# Minibinder variants against a Campylobacterales periplasmic protein

The target is a periplasmic protein from Campylobacterales.

Target sequence: MSNNITFSKKIIMLSLLLLSPLFAIQEANIKSEMENKINYITTILQNKNLSSTEKKGQISPTTDSIFDYTTMSKISLGKKWKQLTVEERENFSQKFKTKLKNSYFEKLELYTNEKVLVKELKKLKATRIQLYTEIVAAEENYEIIYKFYKVKASNDWLIYDIDITGVSIIQTYRKQFSEFLATKSFNELLNSL

Starting binder: MKKIVYFKDRKVYIIDEDGVVREISYEDASTEEIKQGFRENAKKHPGFAKVVEVLARDIFGFQ

Structure prediction before any mutation:
């Protein structure tokens, strides 16, 4: 009887630990959850027994749990987003999500064994937090800033943009798409993704 | 002398041939200025240049 109780507690505790990657990030845990997720990702990237496709398959659930690709799509299209139908928004968001995931994974595959330092949080407003991180490389350190927003009507926080060495990814797409749409149609943009 | 474009803290900085620095938003920068900023970023961060190259290809080379 006592061994069964102890075994059940161990299984419950292990099950709770395995569920941690599946929870949306809460404000109090942004730094620790990002540390855990970055460590998991770098462990997968260093596993030489995995193919590129297998690494992507194992990493994608973690990145999908923290990135808001629909919000990234909305921001990237700016004023154009409000003019789109529900179907057009969905089509763009799916293609842009695929583009962002392929781009993100390609950059992750450049990782070798660099140490990643999760540094400070800066709360800019009640609904916006920046997490500063640094990649320690042989010649110099590189700053990556994860930009979080509070999901409306919940306590969940999701990433809507990333700065890599001072370059905002989603804001740069927004500029590029705005220039494209000045002379070409939305359908042309959608087909060019 | 050709002007220099670089990025810092979500802003675009331009140093003209007279050495005058001005700050503009991404919205006000031209596509060529943004591309030049990516090139300068890769020079400034040689250990990260490949990441910057992939970013530039993905953003400016989409179809």
């Amino acid at each position: 009887m006592s061994n069964n109780i102890t075994f059940s507690k161990k299984i419950i505790m292990l099950s709770l630990l395995l569920l941690s990657p599946l929870f949306a990030i809460q404000e109090a845990n942004i730094k620790s959850e990002m540390e855990n997720k970055i460590n998991y990702i770098t462990t997968i990237l260093q596993n030489k027994n995995l193919s590129s496709t297998e690494k992507k398959g194992q990493i994608s659930p973690t990145t999908d749990s923290i990135f808001d690709y629909t919000t990234m799509s909305k921001i990237s299209l700016g004023k154009k987003w409000k003019q789109l139908t529900v179907e057009e928004r969905e089509n763009f968001s799916q293609k842009f999500k695929t583009k962002l995931k392929n781009s993100y994974f390609e950059k992750l595959e450049l990782y070798t064994n660099e140490k990643v330092l999760v540094k400070e949080l800066k709360k800019l407003k009640a609904t916006r937090i920046q997490l500063y991180t640094e990649i320690v490389a042989a010649e110099e350190n590189y700053e990556i800033i994860y930009k979080f927003y509070k999901v409306k009507a919940s306590n969940d926080w999701l990433i809507y943009d990333i700065d890599i060495t001072g370059v905002s990814i989603i804001q740069t797409y927004r500029k590029q798409f705005s220039e494209f749409l000045a002379t070409k149609s939305f359908n042309e943009l959608l087909n060019s993704l | 002398m050709k002007k220099i474009v670089y990025f810092k803290d979500r802003k675009v900085y331009i140093i003209d041939e007279d050495g005058v620095v001005r700050e503009i938003s991404y919205e006000d920068a031209s596509t060529e200025e943004i591309k030049q900023g990516f090139r300068e970023n890769a020079k400034k961060h040689p250990g990260f240049a490949k990441v910057v190259e992939v970013l530039a290809r993905d953003i400016f080379g989409f179809q």

All structures and effects on binding described here are computed rather than measured.

## Trial 1: E27D and F48L

What E27D and F48L do, basically, is leave predicted binding as it was. Binder loop residue 27 keeps its backbone hydrogen bond to target Lys175. In another binder loop, Phe48 rests against target Ile135, Tyr142, Ile164 and Thr165, while the smaller leucine reaches only Tyr142 and Thr165 and loses a backbone hydrogen bond to Tyr142. The ring's extra reach seems dispensable. The starting design remains the incumbent, the best so far.

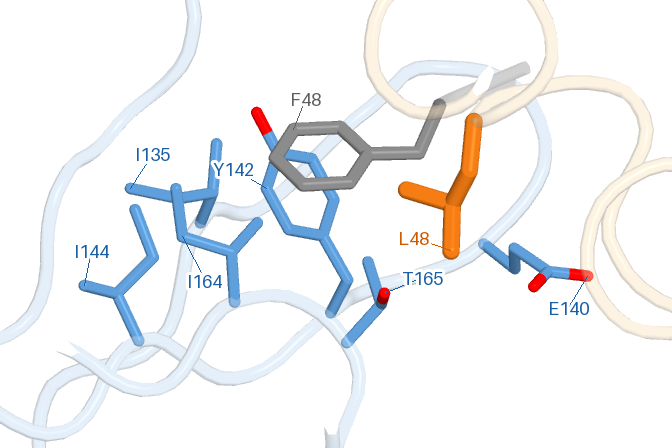
F48L beside target Ile135, Tyr142, Ile164 and Thr165, with the old side chain gray, the new one orange and target residues blue. Dashes in these pictures mark polar contacts in a single prediction; the description keeps to bonds found in a majority of the models.

## Trial 2: D28P

In the computational screen, D28P is predicted to weaken binding. The binder's loop residue Asp28 only grazes target Lys175, and the proline variant cannot be placed reliably on the target. Proline may distort a loop whose neighboring residues, Glu27 and Ala29, both bond to that lysine through their backbones.

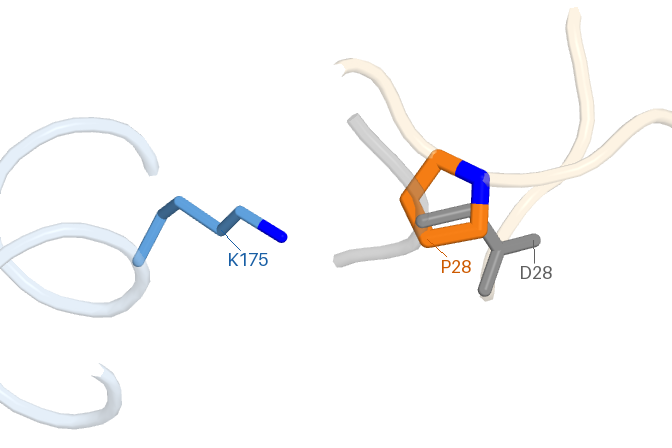
D28P beside target Lys175.

## Trial 3: F7L and G47L

The predicted consequence of F7L and G47L for complex formation is no real difference. On the binder's first strand, Leu7 meets target Val167 as phenylalanine does. In the binder's loop, Leu47 touches target Ala138 but gives up glycine's backbone hydrogen bond to target Tyr142. Binder Asn41 also loses its hydrogen bonds to target Thr165, with no apparent net cost. Neither swap is kept.

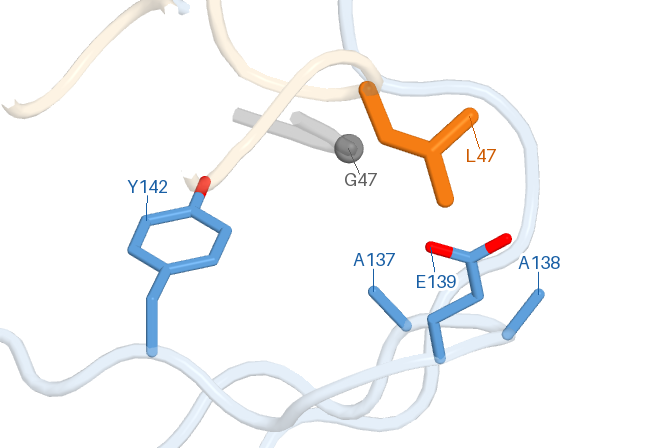
G47L among target Ala137, Ala138, Glu139 and Tyr142.

## Trial 4: N41S and D58I

Together, N41S and D58I reduce predicted binding. In the incumbent, Asn41 on the first helix hydrogen-bonds to target Thr165, and Asp58 on the second bonds to target Ser103 and, through its backbone, Lys99. The variant has no dependable bound structure. Serine is shorter and isoleucine's side chain cannot hydrogen-bond, so lost polar contacts are a plausible cause, though neither swap can be singled out.

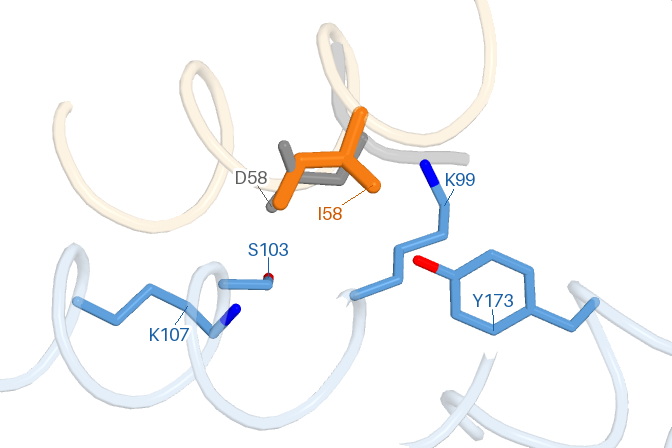
D58I, with the variant overlaid on the incumbent's pose, near target Lys99, Ser103, Lys107 and Tyr173.

## Trial 5: E27D

On its own, E27D is predicted to leave binding essentially unchanged. This binder loop position holds target Lys175 through its backbone, which probably explains why shortening the acidic side chain matters so little. The incumbent stands.

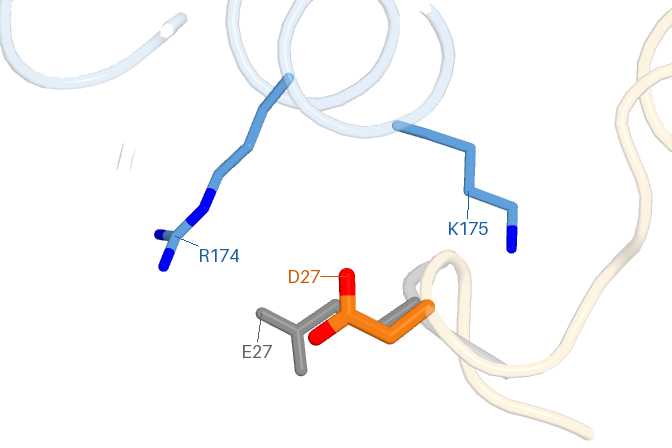
E27D beside target Arg174 and Lys175.

## Trial 6: F7I and R57K

For modelled complex formation, F7I and R57K make little difference. Binder Ile7 keeps the strand's hydrophobic contact with target Val167. On the binder's second helix, Arg57 forms a salt bridge with target Glu106, whereas lysine finds no lasting partner. Either that bridge contributes little or other shifts offset it, such as a new one from binder Asp58 to target Lys107. Both swaps are set aside.

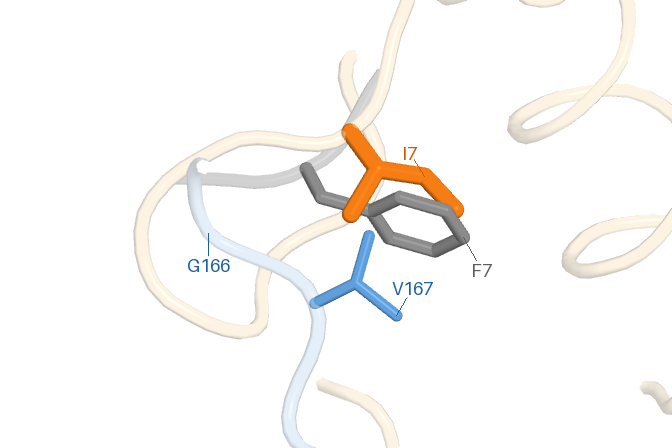
F7I beside target Gly166 and Val167.

## Trial 7: K8D and G47P

What K8D and G47P do is lower predicted binding. Lys8, on the binder's first strand, only brushes target Gly166, while binder Gly47 makes its backbone bond to target Tyr142. The variant's placement is too uncertain for its contacts to be read. Since Leu47 loses that bond without evident harm, likelier causes are proline's restricted backbone or the charge reversal at position 8.

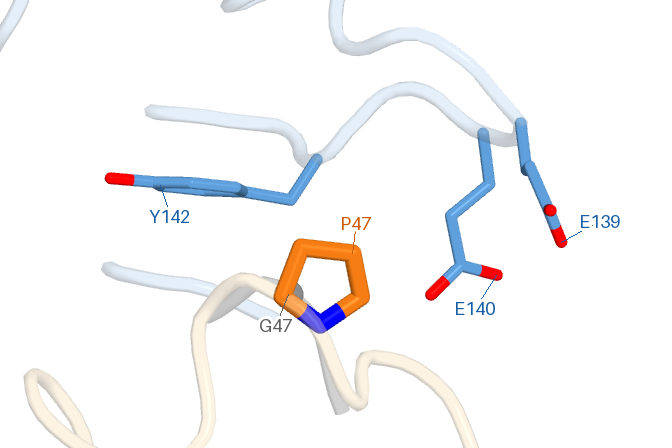
G47P near target Glu139, Glu140 and Tyr142.

## Trial 8: T31V and V54L

In the screen, T31V and V54L are predicted to strengthen binding greatly. On the binder's first helix, Thr31 hydrogen-bonds to target Glu179; the similarly sized but nonpolar valine lies against both Glu179 and Lys175. On the binder's second helix, the longer Leu54 keeps valine's contacts with target Glu106 and Lys107. Nearby, binder Asp58 gains a salt bridge to Lys107.

These charged target residues have hydrocarbon stems, which the new side chains may cover better, although the credit cannot be divided between the swaps. The variant becomes the incumbent.

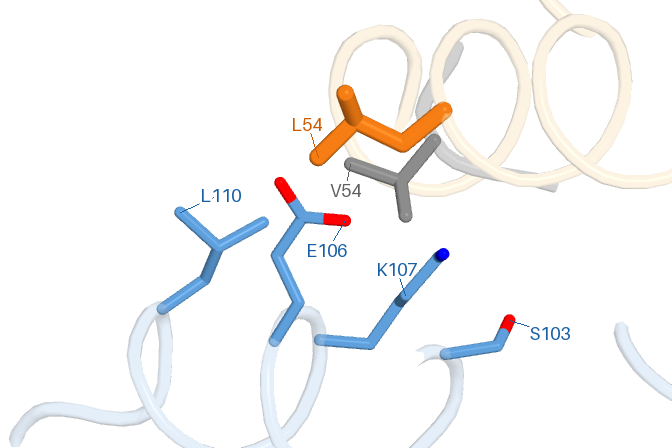
V54L among target Ser103, Glu106, Lys107 and Leu110.

## Trial 9: I34W and R57N

The computed consequence of I34W and R57N is a loss of binding. Ile34, on the binder's first helix, touches target Lys175, and tryptophan spreads onto Gln171 and Thr172 as well. Binder Asn57 loses arginine's salt bridge to target Glu106 and makes no steady contact. R57K sheds the same bridge without a net penalty, so the bulky ring may fit poorly, but this pair cannot establish that.

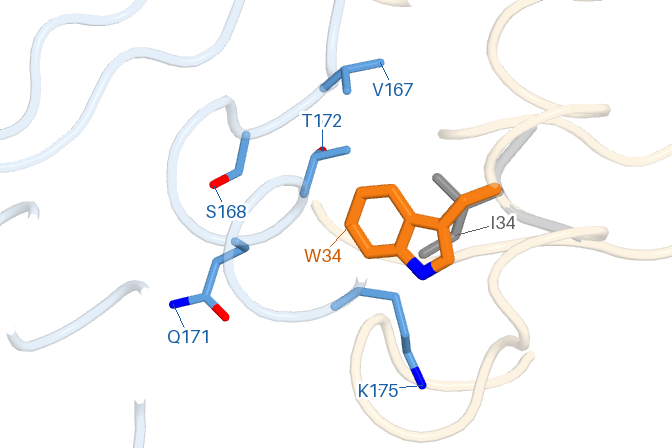
I34W near target Gln171, Thr172 and Lys175.

## Trial 10: V31R

V31R reduces modelled binding. On the binder's first helix, arginine gains a salt bridge to target Glu179 and a hydrogen bond to target Gln176, but drops valine's contact with target Lys175. Binder Ile34 loses its hold on that lysine too. Compact nonpolar packing appears to be worth more here than a complementary charge, and Val31 stays.

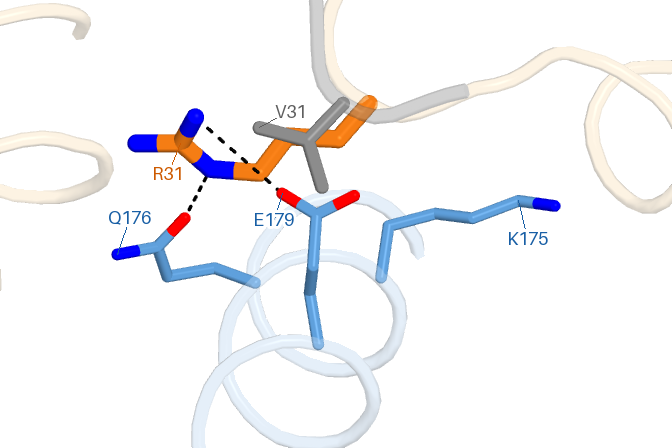
V31R beside target Lys175, Gln176 and Glu179.

## Trial 11: R10G

R10G is predicted to strengthen binding by a large margin. The binder's loop residue Arg10 leans on target Asp163 but brings its positive charge close to target Lys147. Glycine removes that charge and forms a backbone hydrogen bond to Asp163, while binder Phe7 gains contact with target Gly166. Relief from repulsion and a closer approach by the loop are both reasonable explanations. Gly10 joins Val31 and Leu54 in the incumbent.

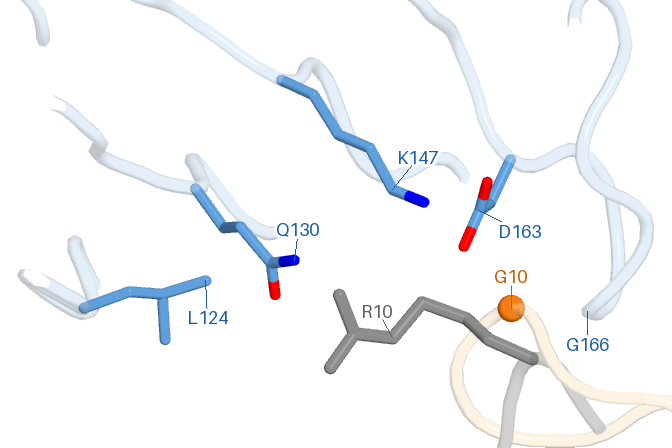
R10G near target Lys147, Asp163 and Gly166.

## Trial 12: I34L and V52I

For complex formation, I34L and V52I bring a predicted gain. Binder Leu34 sits against target Lys175 just as isoleucine does, and binder position 52, on the second helix, only skims target Thr165 before and after. The contacts do not explain the improvement. Both swaps are carried into the incumbent.

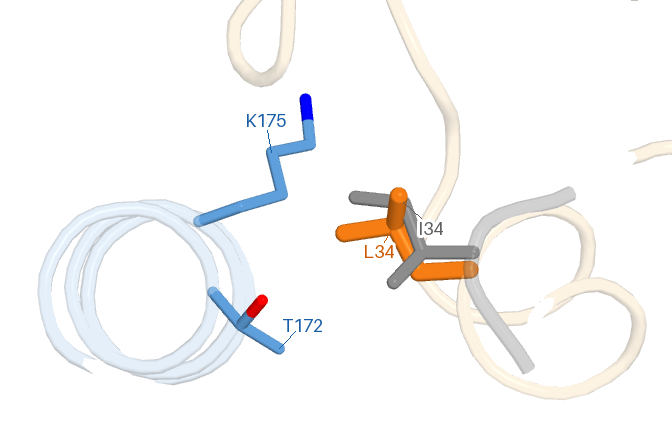
I34L beside target Thr172 and Lys175.

## Trial 13: D58W

What D58W does is cut predicted binding sharply. On the binder's second helix, Asp58 has a hydrogen bond to target Ser103 and a salt bridge to target Lys107. Tryptophan loses both, although it spreads across target Lys99, Asn102, Ser103 and Glu106 and replaces the like-charge pairing with Glu106 by a hydrogen bond. The site seems to favor a small acidic side chain over broad contact, which also fits the loss seen with the pair containing D58I.

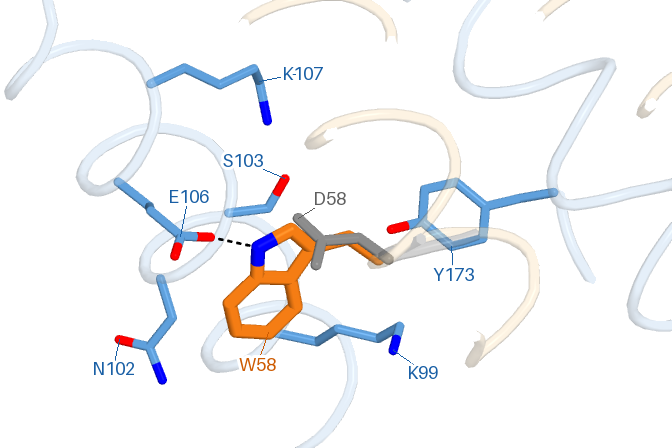
D58W among target Lys99, Asn102, Ser103, Glu106 and Lys107.

## Trial 14: F48W and L55Y

The screen predicts about the same binding with F48W and L55Y. In the binder's loop, Trp48 keeps phenylalanine's partners and adds target Ile144 and a backbone bond to target Tyr142. On the binder's second helix, Tyr55 meets target Lys107, Ile164 and Ile169, as leucine does. There appears to be room for larger rings but no net reward, so the incumbent stands.

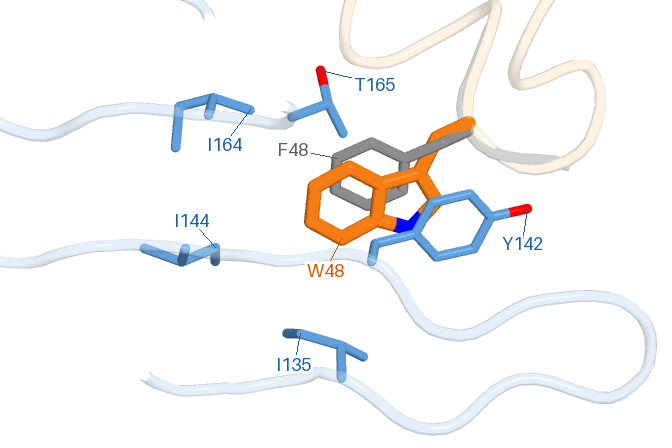
F48W among target Ile135, Tyr142, Ile144, Ile164 and Thr165.

## Trial 15: E27M and F48I

The expected consequence of E27M and F48I for binding is no clear difference. Binder Met27 keeps the loop's backbone bond to target Lys175 and lies along target Arg174, Lys175 and Ser178. Binder Ile48 retains target Tyr142 but loses Ile135 and Thr165. The changes could cancel, though the earlier trials suggest that both positions are simply tolerant. Neither is kept.

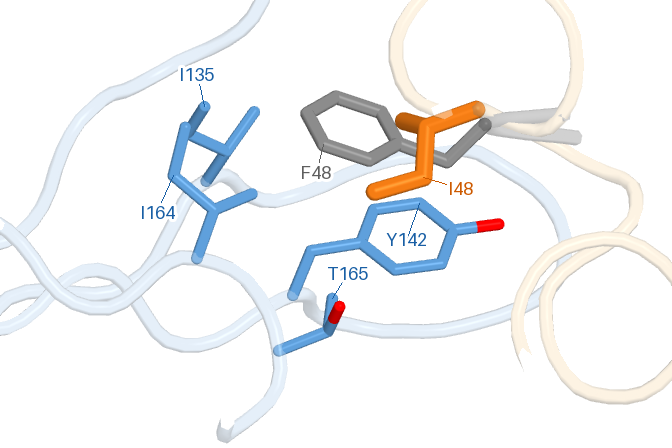
F48I near target Ile135, Tyr142, Ile164 and Thr165.

## Trial 16: F62L

F62L basically leaves predicted binding where it is. Near the binder's C terminus, Phe62 nestles among target Gln176, Phe177, Phe180, Leu189 and Ser192. Leucine falls short of Leu189 and Ser192 but still meets the aromatic rings, which may be enough. The incumbent keeps Phe62.

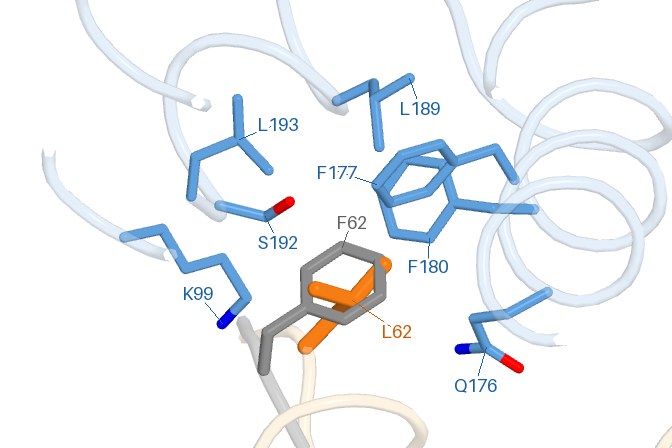
F62L among target Gln176, Phe177, Phe180, Leu189 and Ser192.

## The design with R10G, T31V, I34L, V52I and V54L

The best design overall is the incumbent from trial 12. It is predicted to bind far better than the start, and its interface is modelled with confidence.

Final binder: MKKIVYFKDGKVYIIDEDGVVREISYEDASVEELKQGFRENAKKHPGFAKVIELLARDIFGFQ

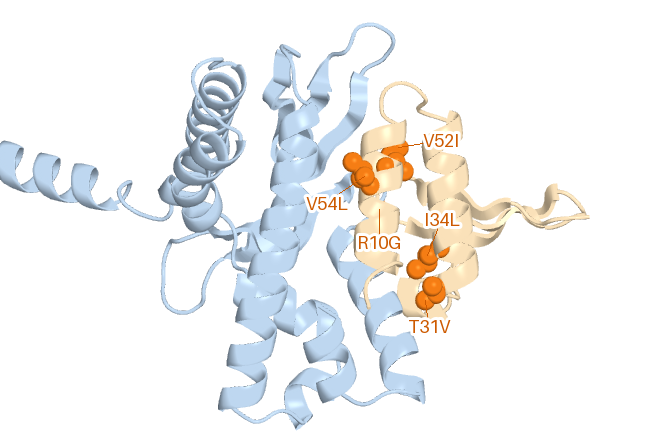
The whole final complex, with the target pale blue, the binder pale orange and side chains that differ from the start as orange spheres.

## What this target wants from a binder

The predictions favor aliphatic side chains against the stems of the target's charged helical residues: binder Val31 and Leu34 at target Lys175, and binder Leu54 at target Glu106 and Lys107. These residues, like binder Ile52, come from paired swaps, so their individual shares are uncertain. Single swaps support valine over arginine at binder position 31, glycine over arginine at position 10, near target Lys147, and aspartate over tryptophan at position 58, facing target Ser103 and Lys107.

Hydrophobic binder residues at 7, 48 and 62 cover target Val167, Tyr142 and the Phe177 and Phe180 patch, respectively, and their exact size seems flexible. Binder position 27 bonds through its backbone and accepts different side chains. Binder Tyr26, Phe38, His45, Ile59 and Phe60 also line the interface but are untested.

The predictions argue against proline at binder position 28, arginine at 10 or 31, and a bulky ring at 58. Paired swaps cast less certain doubt on tryptophan at 34 and proline at 47. Wider contact alone is a poor guide to stronger predicted binding on this target.